Client: An arginine stands out from a helix of the anti-sigma F factor antagonist from Bacillota, beside a patch of leucines and glycines. That is the site for my nanobody.

The target is: MEIELKLVRKNLIVRLKGELDHHTASCFREEVEREFEKEIAQNLVLNLGELTFMDSSGLGVILGRYRRITEKGGKVVVTNMQPQVERLYSLSGLQKIIPHYRREEEALRNL

The starting nanobody is: QVQLQESGGGLVQAGGSLRLSCAASGNIDRFDIMGWYRQAPGKEREFVAAIMGESPLDYADSVKGRFTISRDNAKNTVYLQMNSLKPEDTAVYYCASIANDYWGQGTQVTVSS

The two are predicted to dock like this:
Amino acid sequence: MEIELKLVRKNLIVRLKGELDHHTASCFREEVEREFEKEIAQNLVLNLGELTFMDSSGLGVILGRYRRITEKGGKVVVTNMQPQVERLYSLSGLQKIIPHYRREEEALRNL
Amino acid sequence: QVQLQESGGGLVQAGGSLRLSCAASGNIDRFDIMGWYRQAPGKEREFVAAIMGESPLDYADSVKGRFTISRDNAKNTVYLQMNSLKPEDTAVYYCASIANDYWGQGTQVTVSS
């Protein structure tokens, strides 16, 4: 799994490539935690445009980031999901608390 | 038209264990994320644990290592195994969907010292 990080003001943009599963979830968690420990980022924009697979471990790590970020007053949004990932995300009901958008700029306008 | 019914609460001594059950009636998708929340008197409702299918997803830090969420898809029932209970775990425990669309009535857990 490849992770790209970009900080735009208080928004941490995280772009994932590959798979988010029980093998890769801890790497994603650690990278995001490390950035938020700097106390600059407030919000997370999670771009899943190059994520080809996600399972329950992926949903869990996303929920965990949501819980931590919202406890500190931040927001989390997801963007660019491929159809197969979006189907799992929607079936889980997670979209009801973590909204998703087609593109990053649309997500940023809603932060 | 989903109904959730919690059971298994009660009075227990500190260090003890309880197992809560949440039976669901109606059409809950097995991929829907279900969870446990709790509310102590005078406090806001707080997250405890979440599960999708039979896969635990997350736990509150205050309960990690002591509580285990599980689900029996065949019985459409979610469980919370609570070990090493402390007086600060005293609360009404609720079963709910993660989006909070459906809530149970709650079951009281009281942990005495």

Consultant: That arginine is the target's R67, with each chain numbered sequentially rather than by an antibody scheme. The nanobody's F47 rests against it, while its F31, I33, M52 and L57 cover the neighbouring surface. All structures and outcomes here come from computation, not measurement.

Client: Nanobody D101, in CDR3, has no stable contact with the target. D101E: keep or toss?

Consultant: Either, since predicted binding is about the same. The longer glutamate forms a salt bridge with target K96, perhaps too exposed to water to be worth much. The starting design remains the current lead.

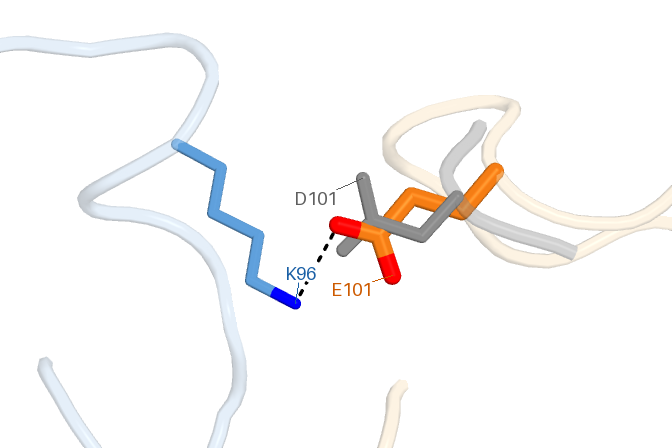
D101E beside target K96, with the old side chain gray, the new one orange and target residues blue. Only one of the repeated predictions is pictured each time, with dashes for its possible hydrogen bonds; the text follows the consensus of the predictions, so the two can differ.

Client: A99, also in CDR3, lies against target K96. How would you classify A99D?

Consultant: As affinity-reducing in the predictions, with no reliable pose. Despite the nearby lysine, this spot may be too enclosed for a carboxylate to keep its water.

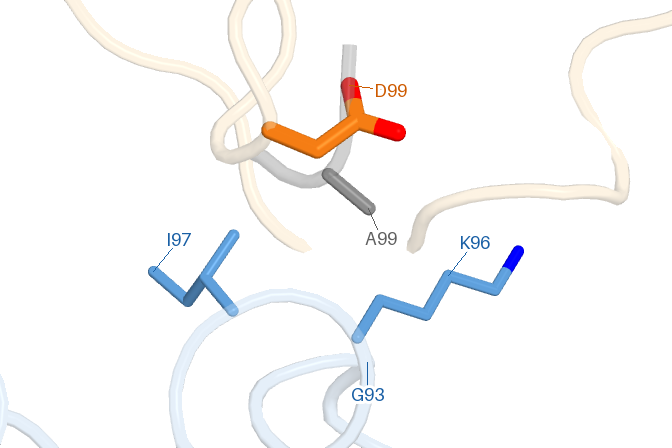
A99D with target G93, K96 and I97.

Client: Its neighbour I98 only grazes target I97. Does I98D weaken or strengthen the association?

Consultant: It is predicted to weaken it, and the placement becomes uncertain. A charge probably suits this greasy part of the target poorly.

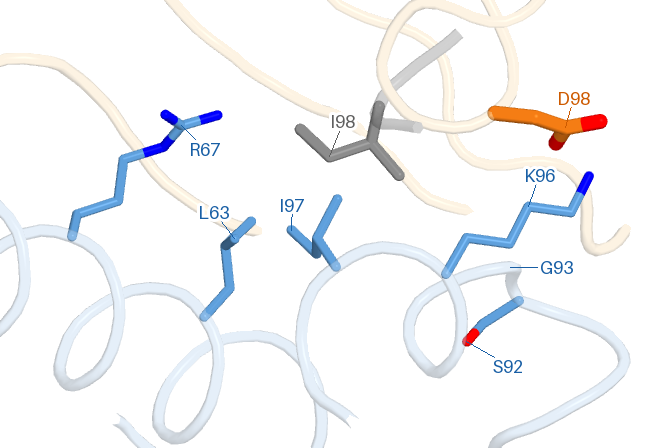
I98D laid onto the earlier pose, with target L63, R67, S92, G93, K96 and I97.

Client: D32, in CDR1, brushes target L91 and S92. Is binding diminished with D32F?

Consultant: No, predicted binding is greatly enhanced. The ring lies against target S92, G93 and K96. Nanobody I98 settles onto target I97, and nanobody M52 trades target S92 for L88. Swapping an acid for a nonpolar group likely makes this surface easier to bury. This candidate becomes the current lead.

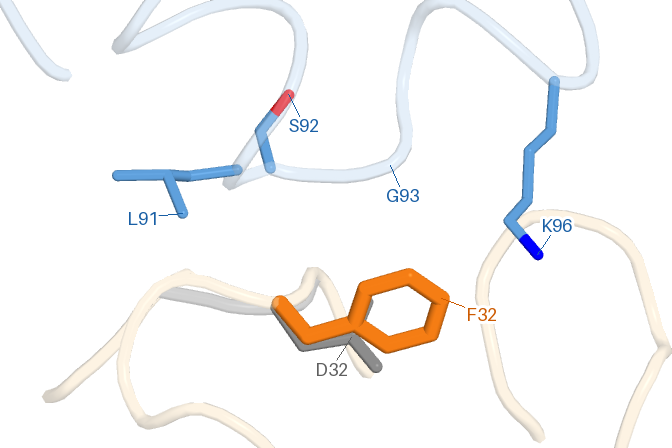
D32F with target L91, S92, G93 and K96.

Client: A99 still rests on target K96. Would you expect A99T to destabilise the complex?

Consultant: No, its stability likely stays the same. Threonine adds contact with target G93, while nanobody F32 loses target K96, so the changes may cancel. The lead keeps alanine.

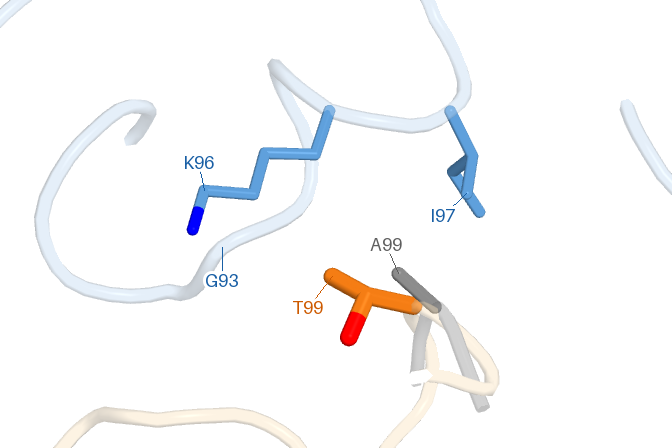
A99T with target G93, K96 and I97.

Client: D58, in CDR2, forms a salt bridge with target R67. True or false: D58S changes binding very little.

Consultant: False; modelled binding deteriorates sharply, and no dependable pose emerges. Serine cannot supply the negative charge, which suggests that this pair anchors the nanobody.

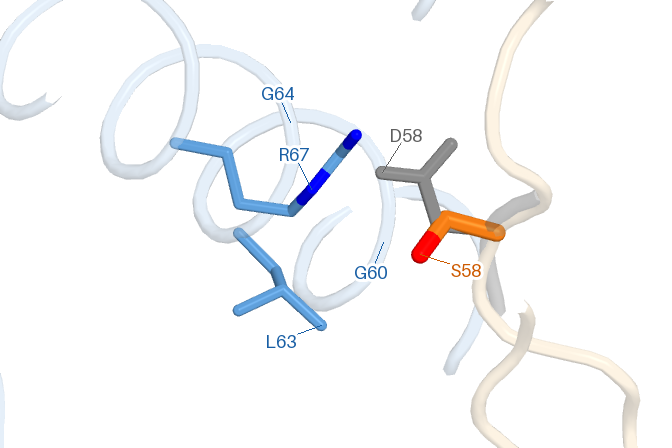
D58S laid onto the earlier pose, with target G60, L63, G64 and R67.

Client: D29, in CDR1, just skims target L91. Keep or toss D29E?

Consultant: Toss; predicted binding is far worse, with no trustworthy placement. So faint a contact doesn't explain this, though a longer acid might bring its charge nearer the leucine.

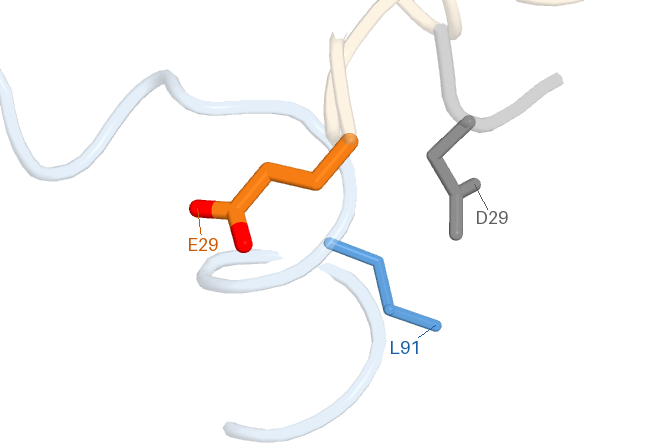
D29E laid onto the earlier pose, with target L91.

Client: In the current lead, D58 pairs with target R67, and D101 now pairs with target K96. Where does D58M/D101E fall?

Consultant: It is strongly affinity-reducing, as computed. E101 keeps its salt bridge, but M58 lies against target G64 instead of pairing with R67, and nanobody M52 loses target L88. The missing charge at 58 is my suspect, although the replacements come together.

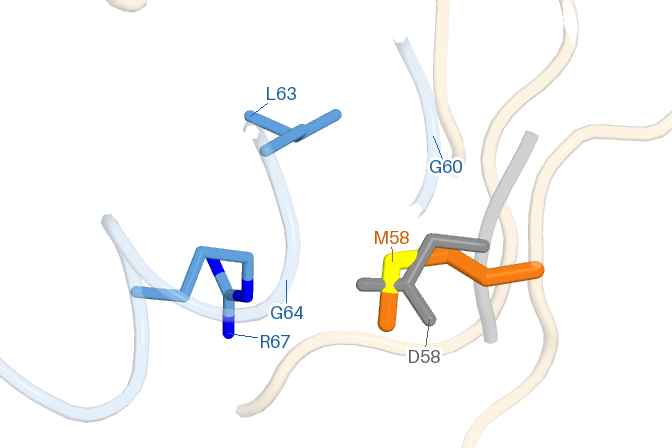
D58M with target G60, L63, G64 and R67.

Client: M52, in CDR2, covers target S56, L59 and L88. Does M52W strengthen or weaken the association?

Consultant: Neither, by the predictions. Tryptophan keeps those contacts and adds target S92, while nanobody L57 gains target L59. There seems to be room for bulk but no reward, so methionine stays.

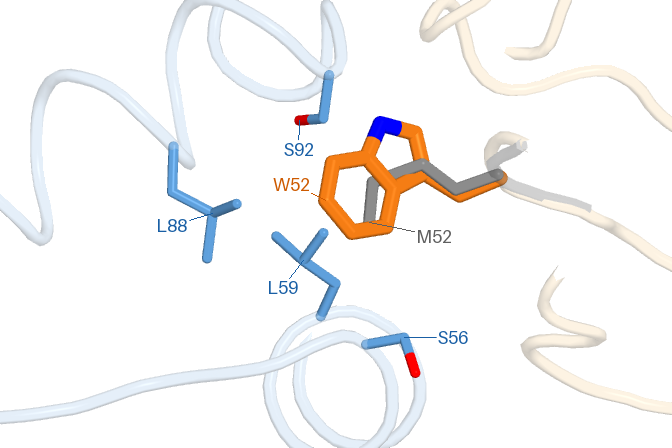
M52W with target S56, L59, L88 and S92.

Client: Back to D29 and its light touch on target L91. Does D29S diminish binding?

Consultant: No, the model has it enhanced. Serine makes no lasting target contact, so the benefit may come from removing an acid near a nonpolar patch, or from loop shape. The current lead now carries D29S/D32F.

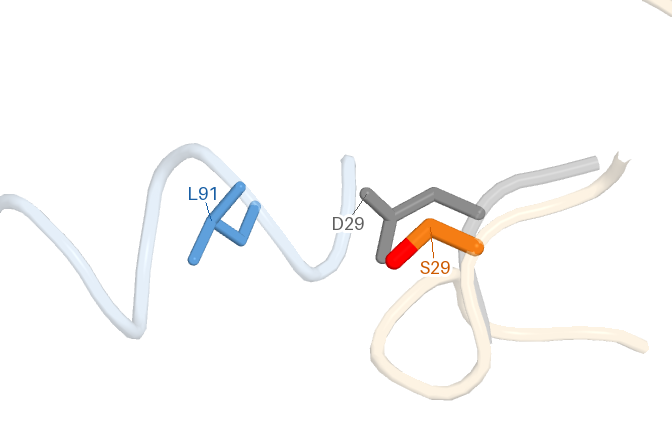
D29S with target L91.

Client: F32 lies on target S92, G93 and K96, and D58 pairs with target R67. Would F32L/D58E destabilise the complex?

Consultant: Yes, it is likely much less stable, and no convincing pose appears. Glutamate keeps the charge but may be too long for the pairing, though I cannot separate its effect from the leucine's.

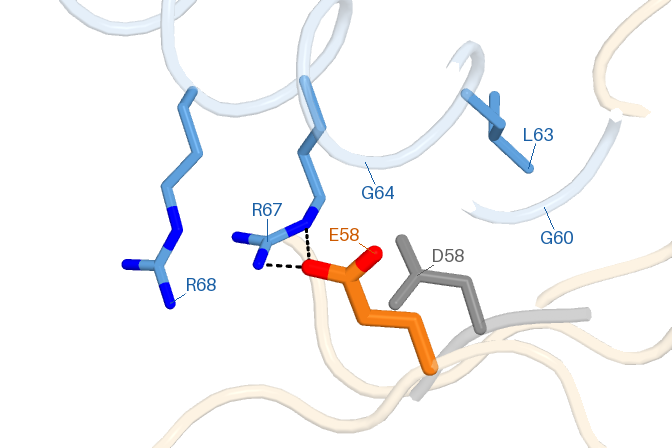
D58E with target G60, L63, G64, R67 and R68.

Client: I98 now nestles against target L63, G93 and I97, with D58 still on target R67. True or false: D58E/I98Q makes little difference.

Consultant: False; predicted binding falls steeply and the pose is unresolved. Glutamine would bring a polar group into a hydrophobic contact, and glutamate may misplace the charge. Either could be responsible.

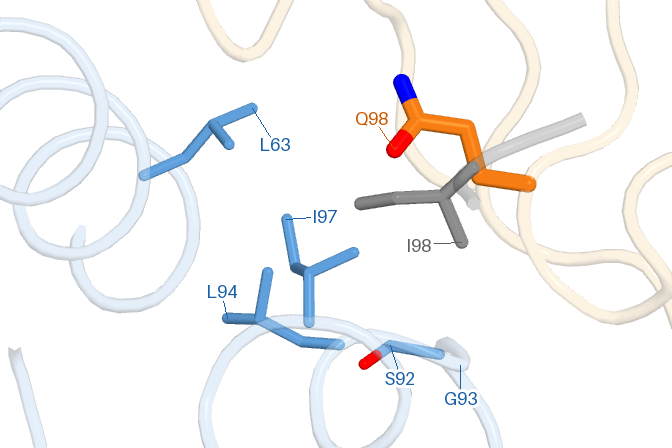
I98Q laid onto the earlier pose, with target L63, S92, G93, L94 and I97.

Client: F32 contacts target S92, G93 and K96, and A99 shares that lysine. F32L/A99T: keep or toss?

Consultant: Keep; predicted binding improves greatly. L32 only brushes target L91, S92 and G93, T99 lies on target G93 and K96, and nanobody D101 loses its salt bridge. The contacts don't account for such a gain. A99T alone is neutral on an earlier lead, so perhaps the smaller leucine lets threonine settle, but neither earns sole credit. Both join D29S in the current lead.

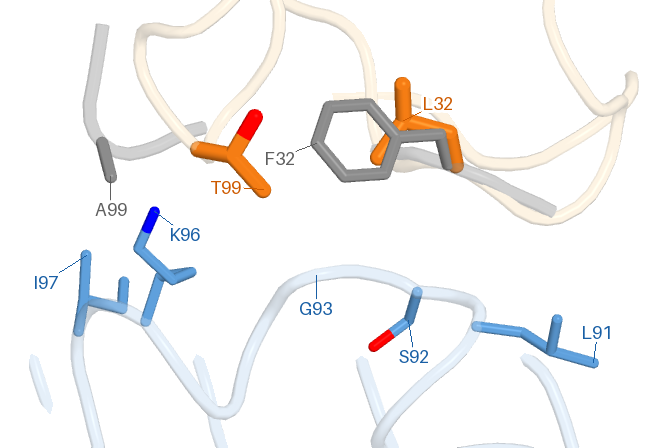
F32L/A99T with target L91, S92, G93, K96 and I97.

Client: Given that light contact with target L91, S92 and G93, how do you classify L32D?

Consultant: As strongly affinity-reducing in the model. Aspartate merely grazes target S92. Nanobody I33 loses its backbone hydrogen bond to that serine, and nanobody S55 its bond to target S56. New contacts, including a hydrogen bond from nanobody N100 to target K96, don't compensate. As with D32F, nonpolar character here seems to matter.

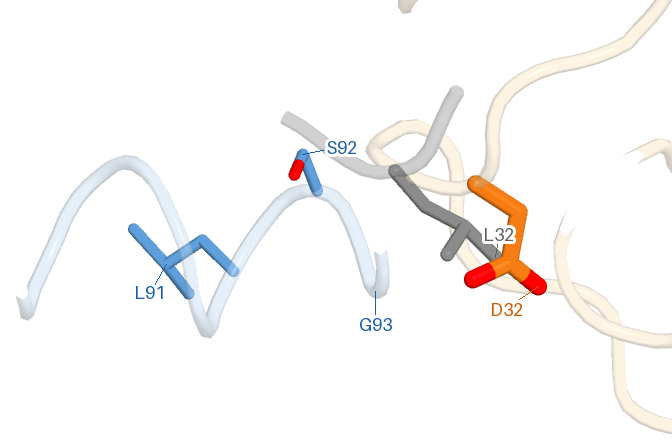
L32D with target L91, S92 and G93.

Client: T99 sits against target G93 and K96. Does T99E weaken or strengthen the association?

Consultant: It weakens it greatly in the prediction. The nanobody adopts a different pose, with E99 against target G60 and L63 and paired with R67. Together with A99D, this suggests that the original arrangement accommodates an acid here poorly.

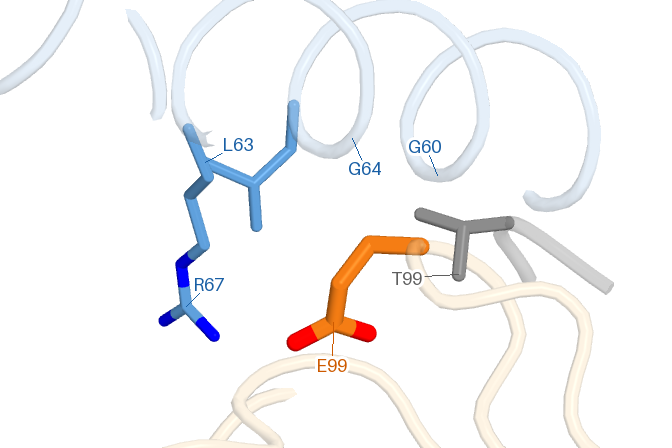
T99E with the old binder laid onto the new pose, beside target G60, L63, G64 and R67.

Client: I33, in CDR1, contacts target S92 and L94 and makes that backbone bond, while D58 holds target R67. Is binding diminished with I33V/D58S?

Consultant: Yes, computed binding is much diminished, with no credible pose. D58S alone does similar damage on an earlier lead, so this says little about valine.

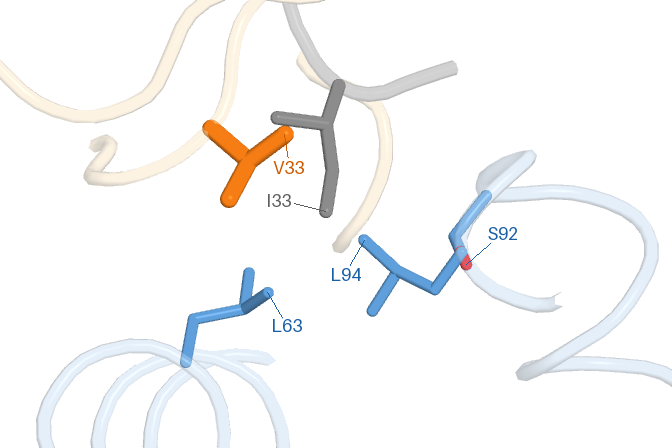
I33V with target L63, S92 and L94.

Client: Nanobody Y59, in CDR2, skims target R67, and D101 has no firm partner. Do you expect Y59D/D101Q to destabilise the complex?

Consultant: Yes, it is likely destabilised severely, and its placement is unclear. Neither old side chain contributes much contact, so the interface offers no explanation, and I cannot assign blame.

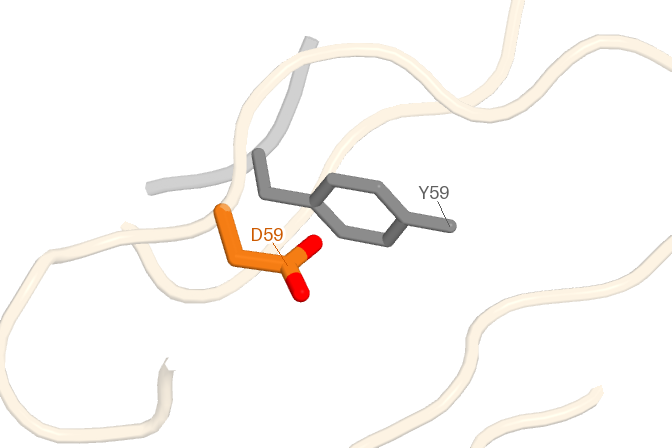
Y59D, with no target residue close enough to draw.

Client: Take Y59 by itself, at the fringe of target R67. True or false: Y59E changes binding very little.

Consultant: True, as predicted. Glutamate also just skims the arginine. Nanobody S55 loses its hydrogen bond to target S56, while nanobody K64 no longer sits near the like-charged target R68, and these may offset each other. The lead keeps tyrosine.

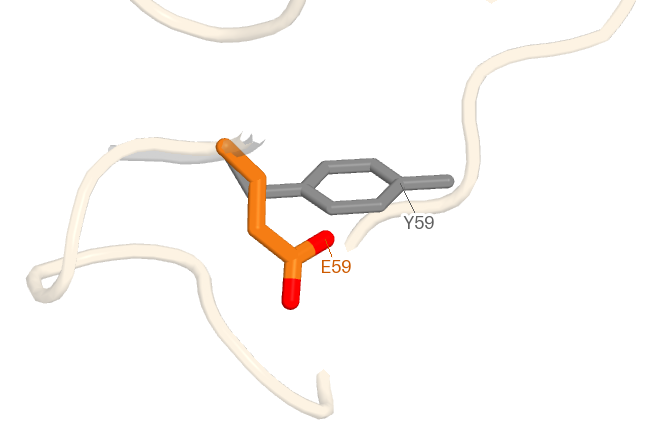
Y59E, with no target residue near enough to be shown.

Client: Which design comes out best overall?

Consultant: The one carrying D29S/D32L/A99T relative to the start. Its predicted binding is far better, and its interface is modelled with confidence.

Its sequence is: QVQLQESGGGLVQAGGSLRLSCAASGNISRFLIMGWYRQAPGKEREFVAAIMGESPLDYADSVKGRFTISRDNAKNTVYLQMNSLKPEDTAVYYCASITNDYWGQGTQVTVSS

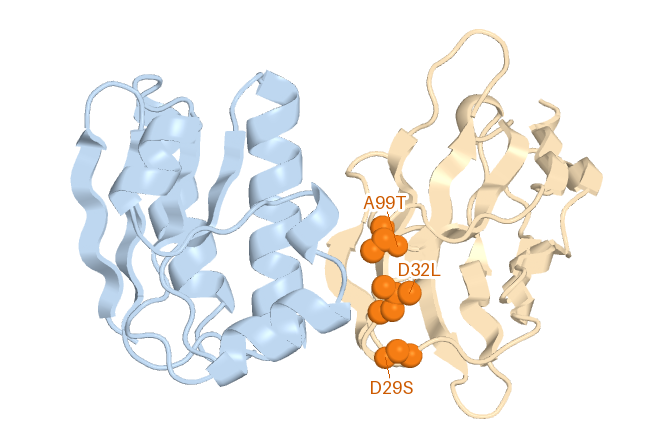
The final complex, with the target pale blue, the binder pale orange and side chains that differ from the start as orange spheres.

Client: What does this target want from a binder?

Consultant: The predictions favor nonpolar cover of its leucine-rich patch, with an acid facing R67. Keep aspartate at nanobody position 58, since every candidate replacing it fares far worse, even with glutamate. They favor a hydrophobic residue at 32, isoleucine at 98 against target L63 and I97, and small, uncharged residues at 29 and 99. The best combination pairs L32 with T99, and position 52 accepts methionine or tryptophan.

Nanobody F31, I33, F47 and L57 complete the packing, S55 bonds to target S56, and D61 pairs with target R68, though none is tested alone. Avoid acids at nanobody positions 29, 32, 98 and 99, and don't count on extra contacts: neither a new salt bridge to target K96 nor a larger side chain at 52 improves predicted binding.